# A nanobody against the helical face of a RelE/ParE toxin

The binder covered a mostly helical surface of a type II toxin-antitoxin system RelE/ParE family toxin from Eubacteriales. This surface mixed nonpolar side chains with acidic and basic ones, and included a few residues from strands.

Target sequence: MKLRYTPEARADVREMLEYIRETLKNPLAANRIAARLLESCSRLKDQPLMGATLAEKVGRETDLRYLISGKHIVFYRVEDDAVSVIRILDGRTNYMRVLFHEQN

Starting nanobody: EVQLVESGGGLVQAGGSLGLSCSASGLIGRIYLMGWYRQAPGKQREFVARITVDGIAYYADTVKGRFTISRDNAKNTVYLQMNSLKPEDTAVYYCSSEYKFEDEYWGQGTLVTVSS

Modelled complex:
Amino acid sequence: MKLRYTPEARADVREMLEYIRETLKNPLAANRIAARLLESCSRLKDQPLMGATLAEKVGRETDLRYLISGKHIVFYRVEDDAVSVIRILDGRTNYMRVLFHEQN
Amino acid sequence: EVQLVESGGGLVQAGGSLGLSCSASGLIGRIYLMGWYRQAPGKQREFVARITVDGIAYYADTVKGRFTISRDNAKNTVYLQMNSLKPEDTAVYYCSSEYKFEDEYWGQGTLVTVSS
Repeated sequence: MKLRYTPEARADVREMLEYIRETLKNPLAANRIAARLLESCSRLKDQPLMGATLAEKVGRETDLRYLISGKHIVFYRVEDDAVSVIRILDGRTNYMRVLFHEQN
Repeated sequence: EVQLVESGGGLVQAGGSLGLSCSASGLIGRIYLMGWYRQAPGKQREFVARITVDGIAYYADTVKGRFTISRDNAKNTVYLQMNSLKPEDTAVYYCSSEYKFEDEYWGQGTLVTVSS
């Protein structure tokens, strides 16, 4: 299957890597984390169903699946001809707020 | 313009060895992931091996212990050493590279034929 990234997912990665490189002053870790995330996402081309269903994890209606790569969670959707990576978020944060937008 | 060029394919007897290489040109920035896929006639393209920019290798179960992936970052080249070849390894082998979280580039493929 093809692998696609939403603009939001690409921004998630860019912001994460910029933080590691510039704020934490650790470009070697940024390269390693980028490579690990990309490898994890690339597995979805071969095994699109390897991640768990998010609906079961959080008890809400959603078609998202997720997989864990290090301290990050890759949220994705399986489509007819592609796997779309929707967000890549730090698993230690309130990622539900980001994924589902709080009202008000 | 990005180009990936595979070489090293050919005909080999079962039990033999063959080395593949793939050179990437025209890339701007860091190539985080390089790899090999293969496609046998009438089958879907399948994963063979991947290697990260820092040298961590991943293999399909069907090739573990027989194939070794490596890369030379200075040359932007990935290698696949194939040992103990079997007839079921016969396929067109494709090089891949991923250097941004969208850009995926493929070579034209090189045929490997393993005869009994």

All structures and outcomes described here were computed, not measured, with each design judged at its predicted interface. Numbering runs sequentially along each chain rather than by an antibody scheme. Target residues are always labelled as such, and all others belong to the binder. Each trial modified the current lead, initially the starting nanobody, and its edits were discarded unless stated otherwise.

## The binding loops along the target helix

Trial 1 combined p.Tyr58Leu and p.Glu98Pro, and predicted affinity was about unchanged. Leucine, like tyrosine, rested against target Glu39. In CDR3, Pro98 still touched target Leu38 but lacked glutamate's hydrogen bond to target Ser42 and salt bridge to target Lys45, suggesting that these polar links were dispensable.

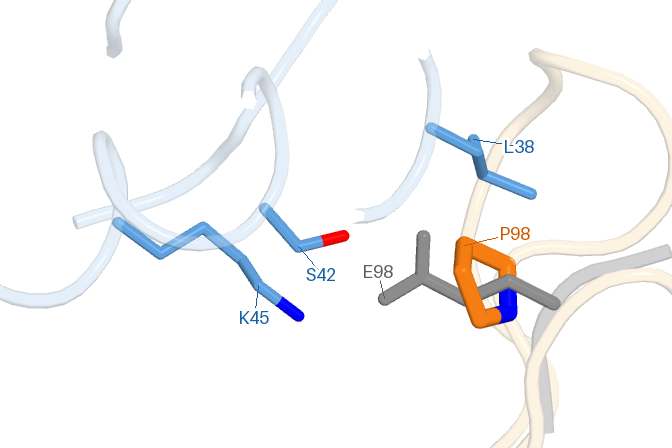
The p.Glu98Pro edit is shown beside target Leu38, Ser42 and Lys45, with the old side chain gray, the new one orange and target residues blue. The close-ups each come from a single predicted structure, whose polar contacts are dashed; only those that persist from model to model count as bonds in the text.

With p.Arg30Tyr and p.Ile56Leu, trial 2 ranked about the same as the current lead. In CDR1, Tyr30 stayed against target Asn31 without arginine's hydrogen bond, while Leu56 in CDR2 made fuller contact with target Arg36. These differences may have been minor or may have cancelled.

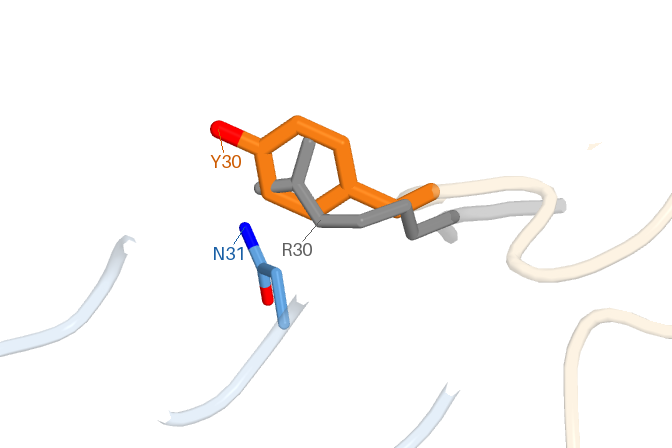
The p.Arg30Tyr edit is shown beside target Asn31.

Trial 3 introduced p.Asp54Ser and p.Tyr58Asn into CDR2 and ranked far worse. Asp54 had formed a salt bridge with target Arg36, and Tyr58 had lain against target Glu39. The variant could not be placed reliably, perhaps because it lost a complementary charge and a broad ring together.

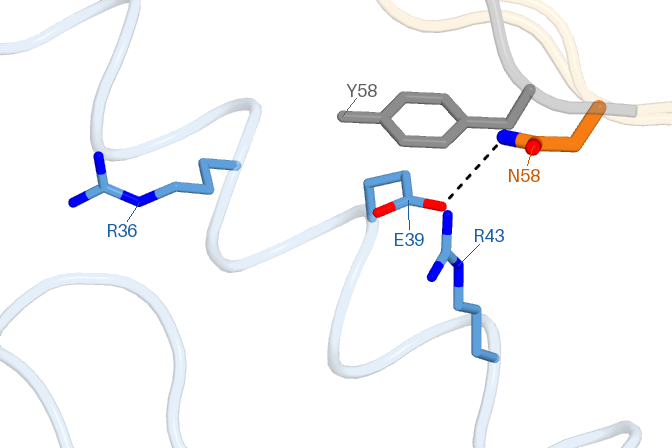
The p.Tyr58Asn edit appears with target Arg36, Glu39 and Arg43.

## The nonpolar patch and its border

In trial 4, p.Tyr32Ala and p.Phe101Ile decreased predicted affinity sharply. Tyr32 had covered target Asn31, Ala34 and Ala35, while Phe101 in CDR3 had nestled among target Tyr5, Val13, Ala34, Leu37 and Leu38. No dependable pose emerged, and the smaller side chains probably left this largely hydrophobic surface poorly filled.

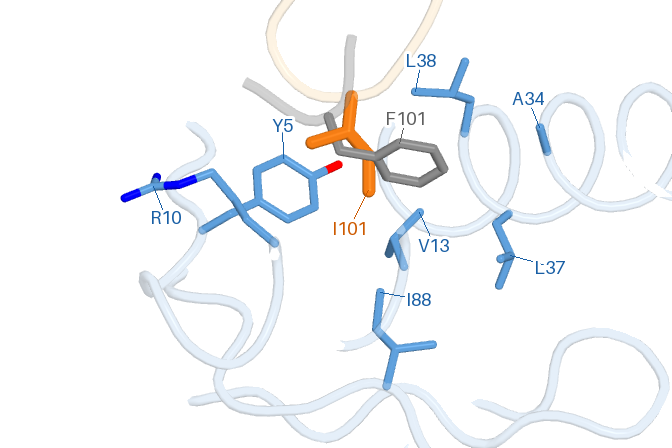
The p.Phe101Ile edit appears among target Tyr5, Arg10, Val13, Ala34, Leu37, Leu38 and Ile88.

Trial 5 paired p.Tyr32Leu with p.Glu98Tyr and ranked better, becoming the current lead. Leu32 exchanged contact with target Ala34 for target Leu38, a plausible hydrophobic match. Tyr98 kept the contacts with target Leu38 and Ser42, and replaced the salt bridge to target Lys45 with a hydrogen bond. Either edit could have supplied the gain.

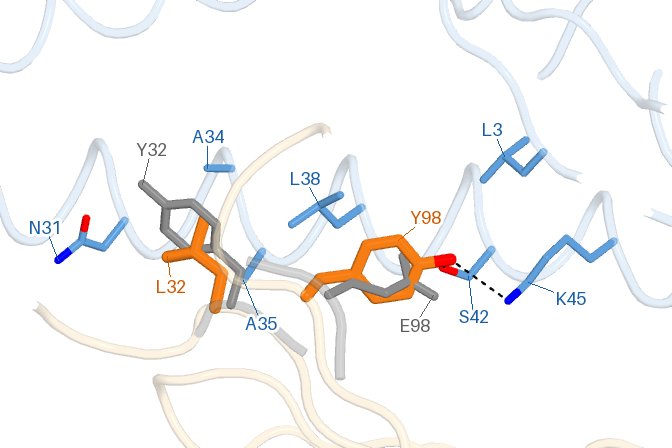
The p.Tyr32Leu and p.Glu98Tyr edits are shown with target residues including Ala34, Leu38, Ser42 and Lys45.

Trial 6, carrying p.Leu32Ser and p.Arg50Ser, ranked far worse. Arg50 in CDR2 had formed salt bridges with target Glu39 and Asp46, and Leu32 had covered target Asn31, Ala35 and Leu38. Serine offered neither the charge nor the nonpolar bulk, which may explain why the binder's position became uncertain.

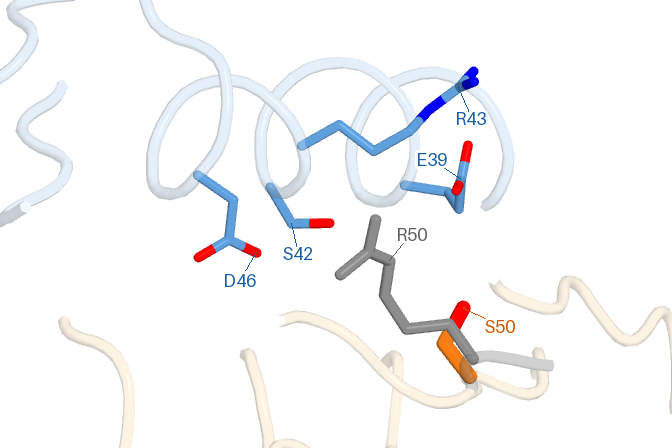
The p.Arg50Ser edit appears with target Glu39, Ser42, Arg43 and Asp46.

When trial 7 brought together p.Tyr58Arg, p.Phe101Leu and p.Glu104Ser, predicted affinity decreased. Arg58 gained a salt bridge to target Glu39, but Leu101 reached only target Tyr5 and Val13. Ser104 lost the salt bridge to target Lys45, and Tyr98 lost its hydrogen bond to target Ser42. The losses in CDR3 probably outweighed any benefit from arginine.

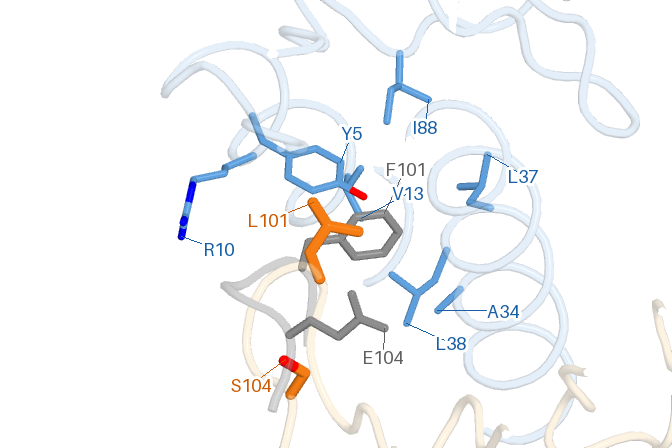
The p.Phe101Leu and p.Glu104Ser edits are shown with target residues including Tyr5, Val13, Leu37 and Leu38.

Trial 8 made the edits p.Leu32Glu, p.Tyr58His and p.Tyr98Asn, and predicted affinity decreased greatly. The complex could not be modelled with confidence. A charge where Leu32 had met target Ala35 and Leu38 was a likely liability, although losing the tyrosines against target Glu39 and Leu38 may also have mattered.

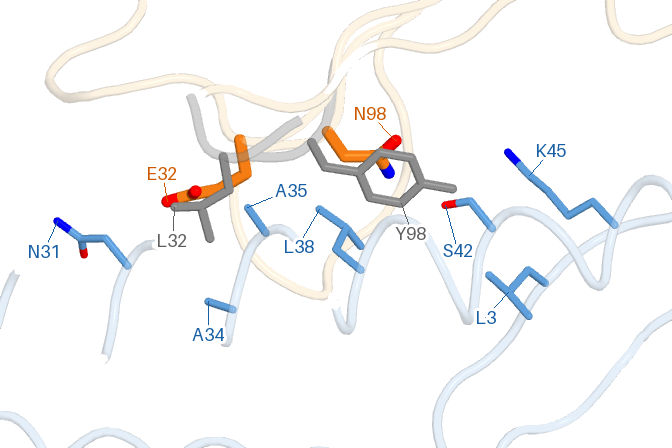
The p.Leu32Glu and p.Tyr98Asn edits appear with target residues including Ala35, Leu38, Ser42 and Lys45.

## CDR2 and the charged stretch around target Glu39

Trial 9 combined p.Val53Ile, p.Tyr58Arg and p.Tyr98Gln; predicted affinity increased, and this became the current lead. Arg58 added a salt bridge to target Glu39 and lay against target Arg43 despite their like charges. Ile53 only grazed target Asn31 and Ala35, and Gln98 kept contact with target Leu38 without tyrosine's hydrogen bonds. Elsewhere, Leu32 reached target Ala34 and Thr52 reached target Glu39. The new salt bridge plausibly helped, but its effect was not isolated.

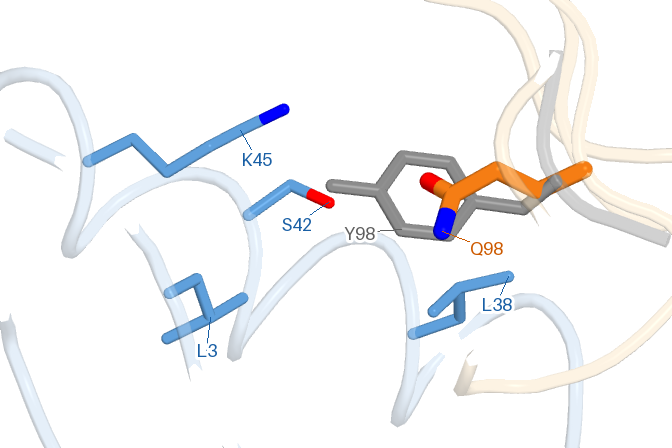
The p.Tyr98Gln edit is shown with target Leu3, Leu38, Ser42 and Lys45.

With p.Thr52Lys, p.Lys100Arg and p.Glu102Trp, trial 10 ranked worse. Trp102 gained contact with target Tyr5, Arg10 and Val13, while position 100 remained peripheral. However, Lys52 lost threonine's contact with target Arg36, and Asp54 lost both its salt bridge to that residue and its contact with target Arg32. A long, positive side chain may have unsettled CDR2 beside these arginines.

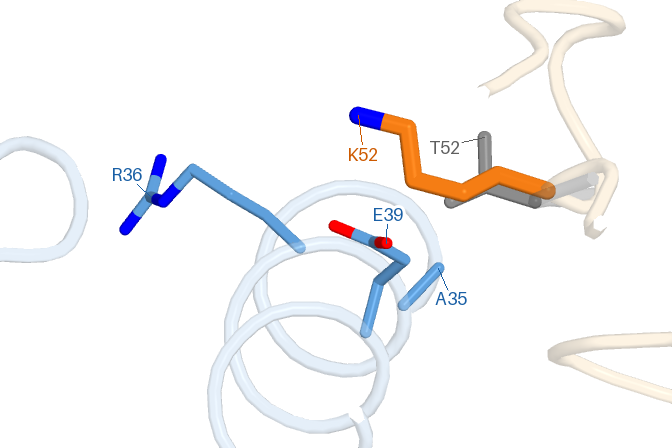
The p.Thr52Lys edit appears with target Ala35, Arg36 and Glu39.

In trial 11, p.Arg58Tyr and p.Glu104Gln decreased predicted affinity. Tyr58 touched target Glu39 without a salt bridge, and Gln104 offered target Lys45 a hydrogen bond in place of a charge pair. Framework residues Tyr37 and Phe47 also lost their contacts with target Lys45 and Asp46. Weaker charge complementarity was a reasonable explanation.

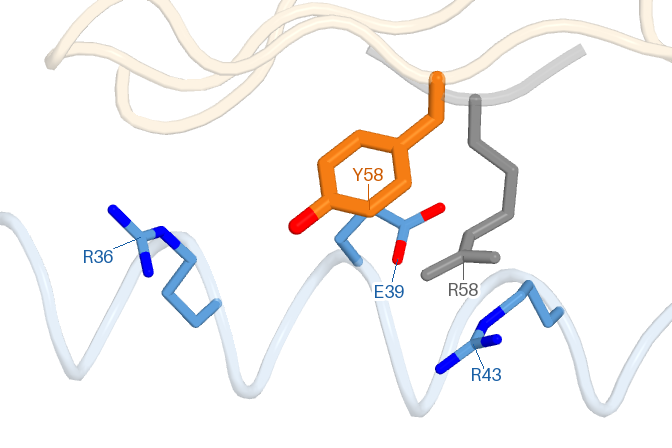
The p.Arg58Tyr edit is shown with target Arg36, Glu39 and Arg43.

Trial 12 introduced p.Arg58Asp and p.Glu102Asp and ranked worse. The aspartates formed salt bridges with target Arg43 and Arg10, respectively. Yet Asp58 placed negative charge beside target Glu39, which lost its salt bridges to both positions 50 and 58. Pairing with that glutamate appeared more valuable than pairing with the arginines.

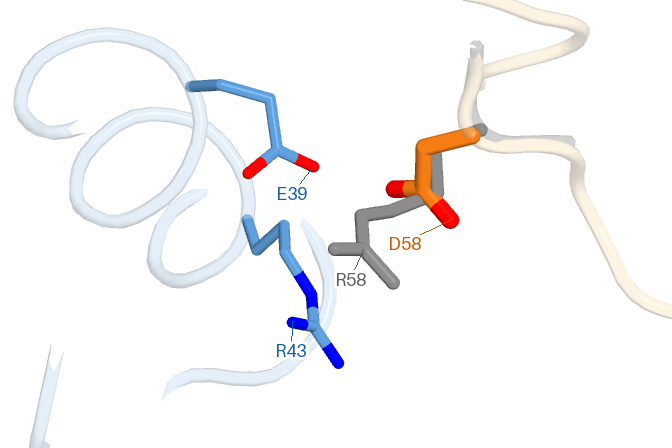
The p.Arg58Asp edit appears beside target Glu39 and Arg43.

After p.Thr52Ser and p.Arg58Ser in trial 13, predicted affinity decreased steeply. Thr52 had touched target Ala35, Arg36 and Glu39, whereas Ser52 merely brushed the alanine. Ser58 made only a hydrogen bond to target Glu39, and Leu32 lost contact with target Asn31. The serines were probably too small to keep CDR2 snug against the helix.

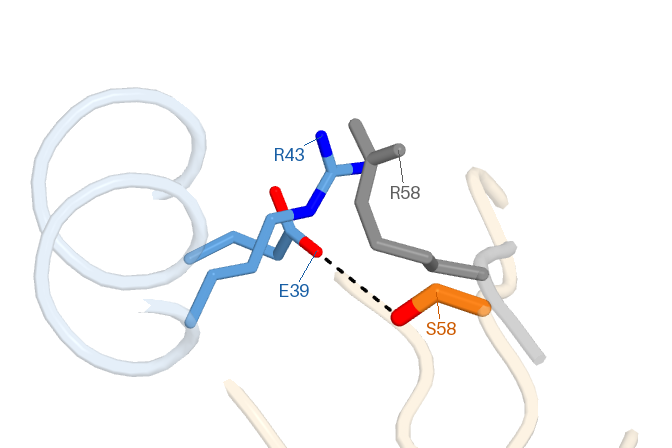
The p.Arg58Ser edit is shown beside target Glu39 and Arg43.

Trial 14, with p.Thr52Tyr and p.Asp54Gln, ranked far worse and yielded no trustworthy pose. Tyrosine may have crowded the site that threonine occupied near target Ala35, while neutral glutamine could not reproduce aspartate's salt bridge to target Arg36.

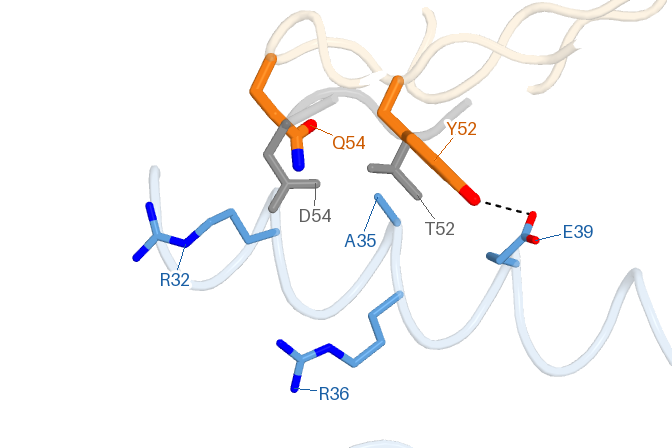
The p.Thr52Tyr and p.Asp54Gln edits appear with target Arg32, Ala35, Arg36 and Glu39.

## Loop positions in and around the contact surface

Trial 15 paired p.Met34Trp with p.Ala57Thr and ranked better, so both edits entered the current lead. Neither position, in CDR1 and CDR2 respectively, touched the target consistently before or after. Their contacts did not explain the gain.

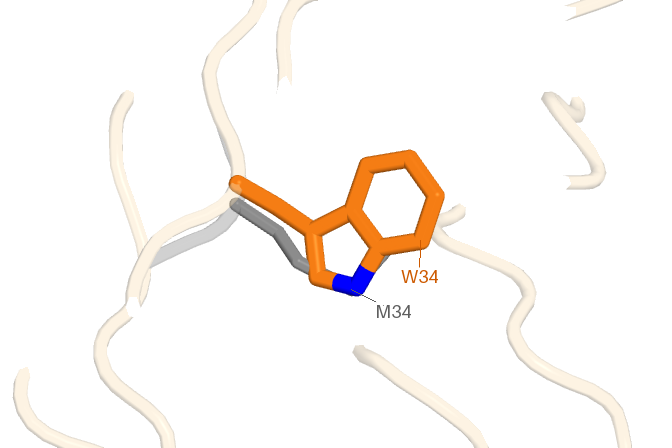
The p.Met34Trp edit is shown with no target residue near enough to draw.

In trial 16, p.Arg58Phe and p.Phe101His produced a large decrease in predicted affinity, and the pose was uncertain. Phenylalanine removed the charge that had paired with target Glu39. Histidine, smaller and more polar than Phe101, was probably a poor match for the hydrophobic site, where the current lead also touched target Ile88.

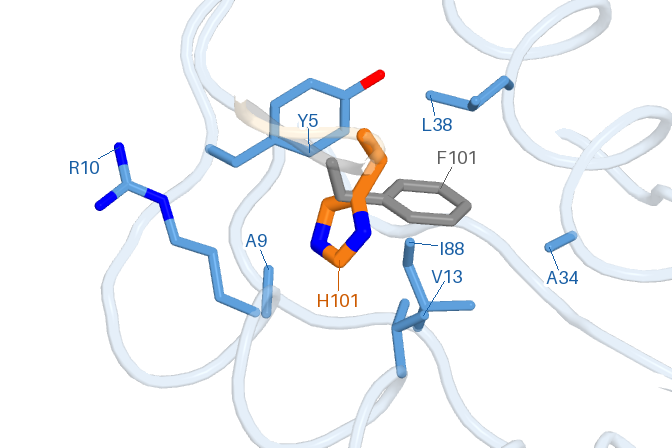
The p.Phe101His edit, with the variant laid onto the earlier design's pose, appears among target residues including Tyr5, Val13, Leu38 and Ile88.

Trial 17 combined p.Leu32Phe, p.Arg50Asn and p.Arg58Gln and ranked far worse, with no reliable placement. Neutral amides replaced the arginines that had together engaged target Glu39 and Asp46, a likely cost. The fit of Phe32 at leucine's site beside target Ala34, Ala35 and Leu38 could not be judged separately.

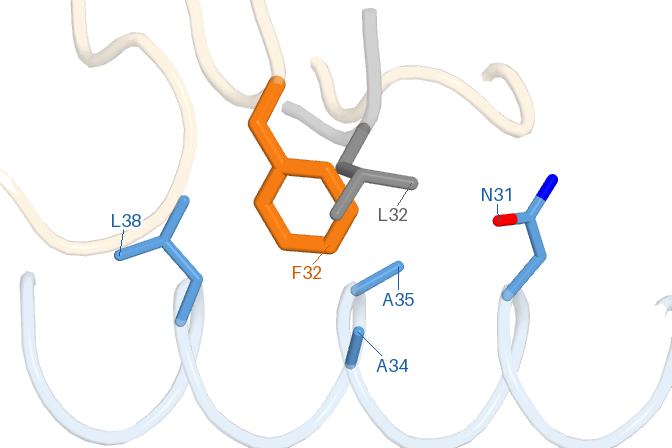
The p.Leu32Phe edit is shown with target Asn31, Ala34, Ala35 and Leu38.

With p.Leu32Met and p.Leu33Ser in trial 18, predicted affinity decreased sharply, and the binding geometry was unresolved. Both leucines had rested on target Leu38, with Leu33 also meeting target Glu39. Serine probably removed useful nonpolar surface, though the more flexible methionine may have contributed.

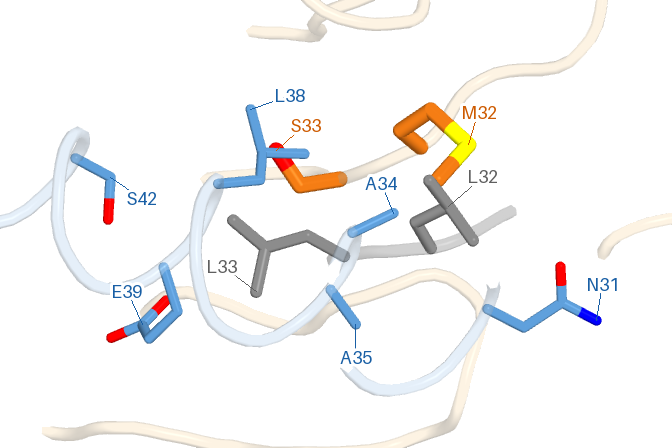
The p.Leu32Met and p.Leu33Ser edits appear with target residues including Ala35, Leu38 and Glu39.

Trial 19 introduced p.Thr52Tyr, p.Arg58Met and p.Gln98Met and ranked far worse. Tyr52 and Met98 kept their predecessors' contacts, but Met58 only skimmed target Glu39, without a salt bridge. The binder shifted, gaining contacts with target Arg10, Arg21 and Asn31 while Leu32 left target Asn31, Ala34 and Ala35. Added bulk at position 52 and lost charge at 58 may have displaced it.

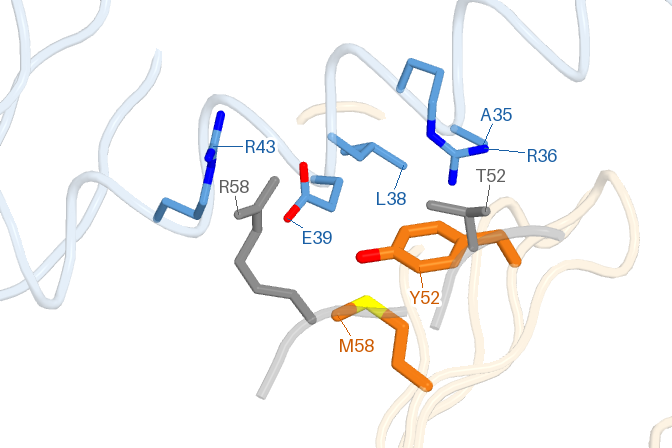
The p.Thr52Tyr and p.Arg58Met edits are shown with target Ala35, Arg36, Leu38, Glu39 and Arg43.

## The whole interface

The best design came from trial 15 and ranked far better than the start, with a confidently predicted interface. Relative to the starting nanobody, it carried p.Tyr32Leu, p.Met34Trp, p.Val53Ile, p.Ala57Thr, p.Tyr58Arg and p.Glu98Gln.

Final sequence: EVQLVESGGGLVQAGGSLGLSCSASGLIGRILLWGWYRQAPGKQREFVARITIDGITRYADTVKGRFTISRDNAKNTVYLQMNSLKPEDTAVYYCSSQYKFEDEYWGQGTLVTVSS

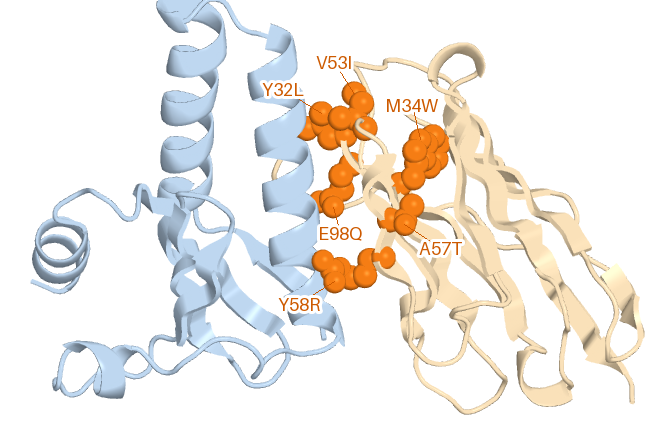
The final complex is shown with the target pale blue, the binder pale orange and side chains that differ from the start as orange spheres.

Because every trial combined edits, preferences at single positions remained inferences. The predictions favored hydrophobic cover around target Leu38, with phenylalanine at binder position 101 and leucines at 32 and 33. Beside it they favored matching charges: Arg50 and Arg58 at target Glu39, Arg50 also at target Asp46, Asp54 at target Arg36, and Glu104 at target Lys45. Compact threonine suited position 52, while position 98 accepted varied side chains that touched target Leu38. Trp34 and Thr57 were favored as a pair, for reasons that remained unclear.

The changes to avoid, by these predictions, were smaller or more polar residues on the hydrophobic patch, shrinking or enlarging Thr52, negative charge at position 58, and loss of the CDR2 salt bridges.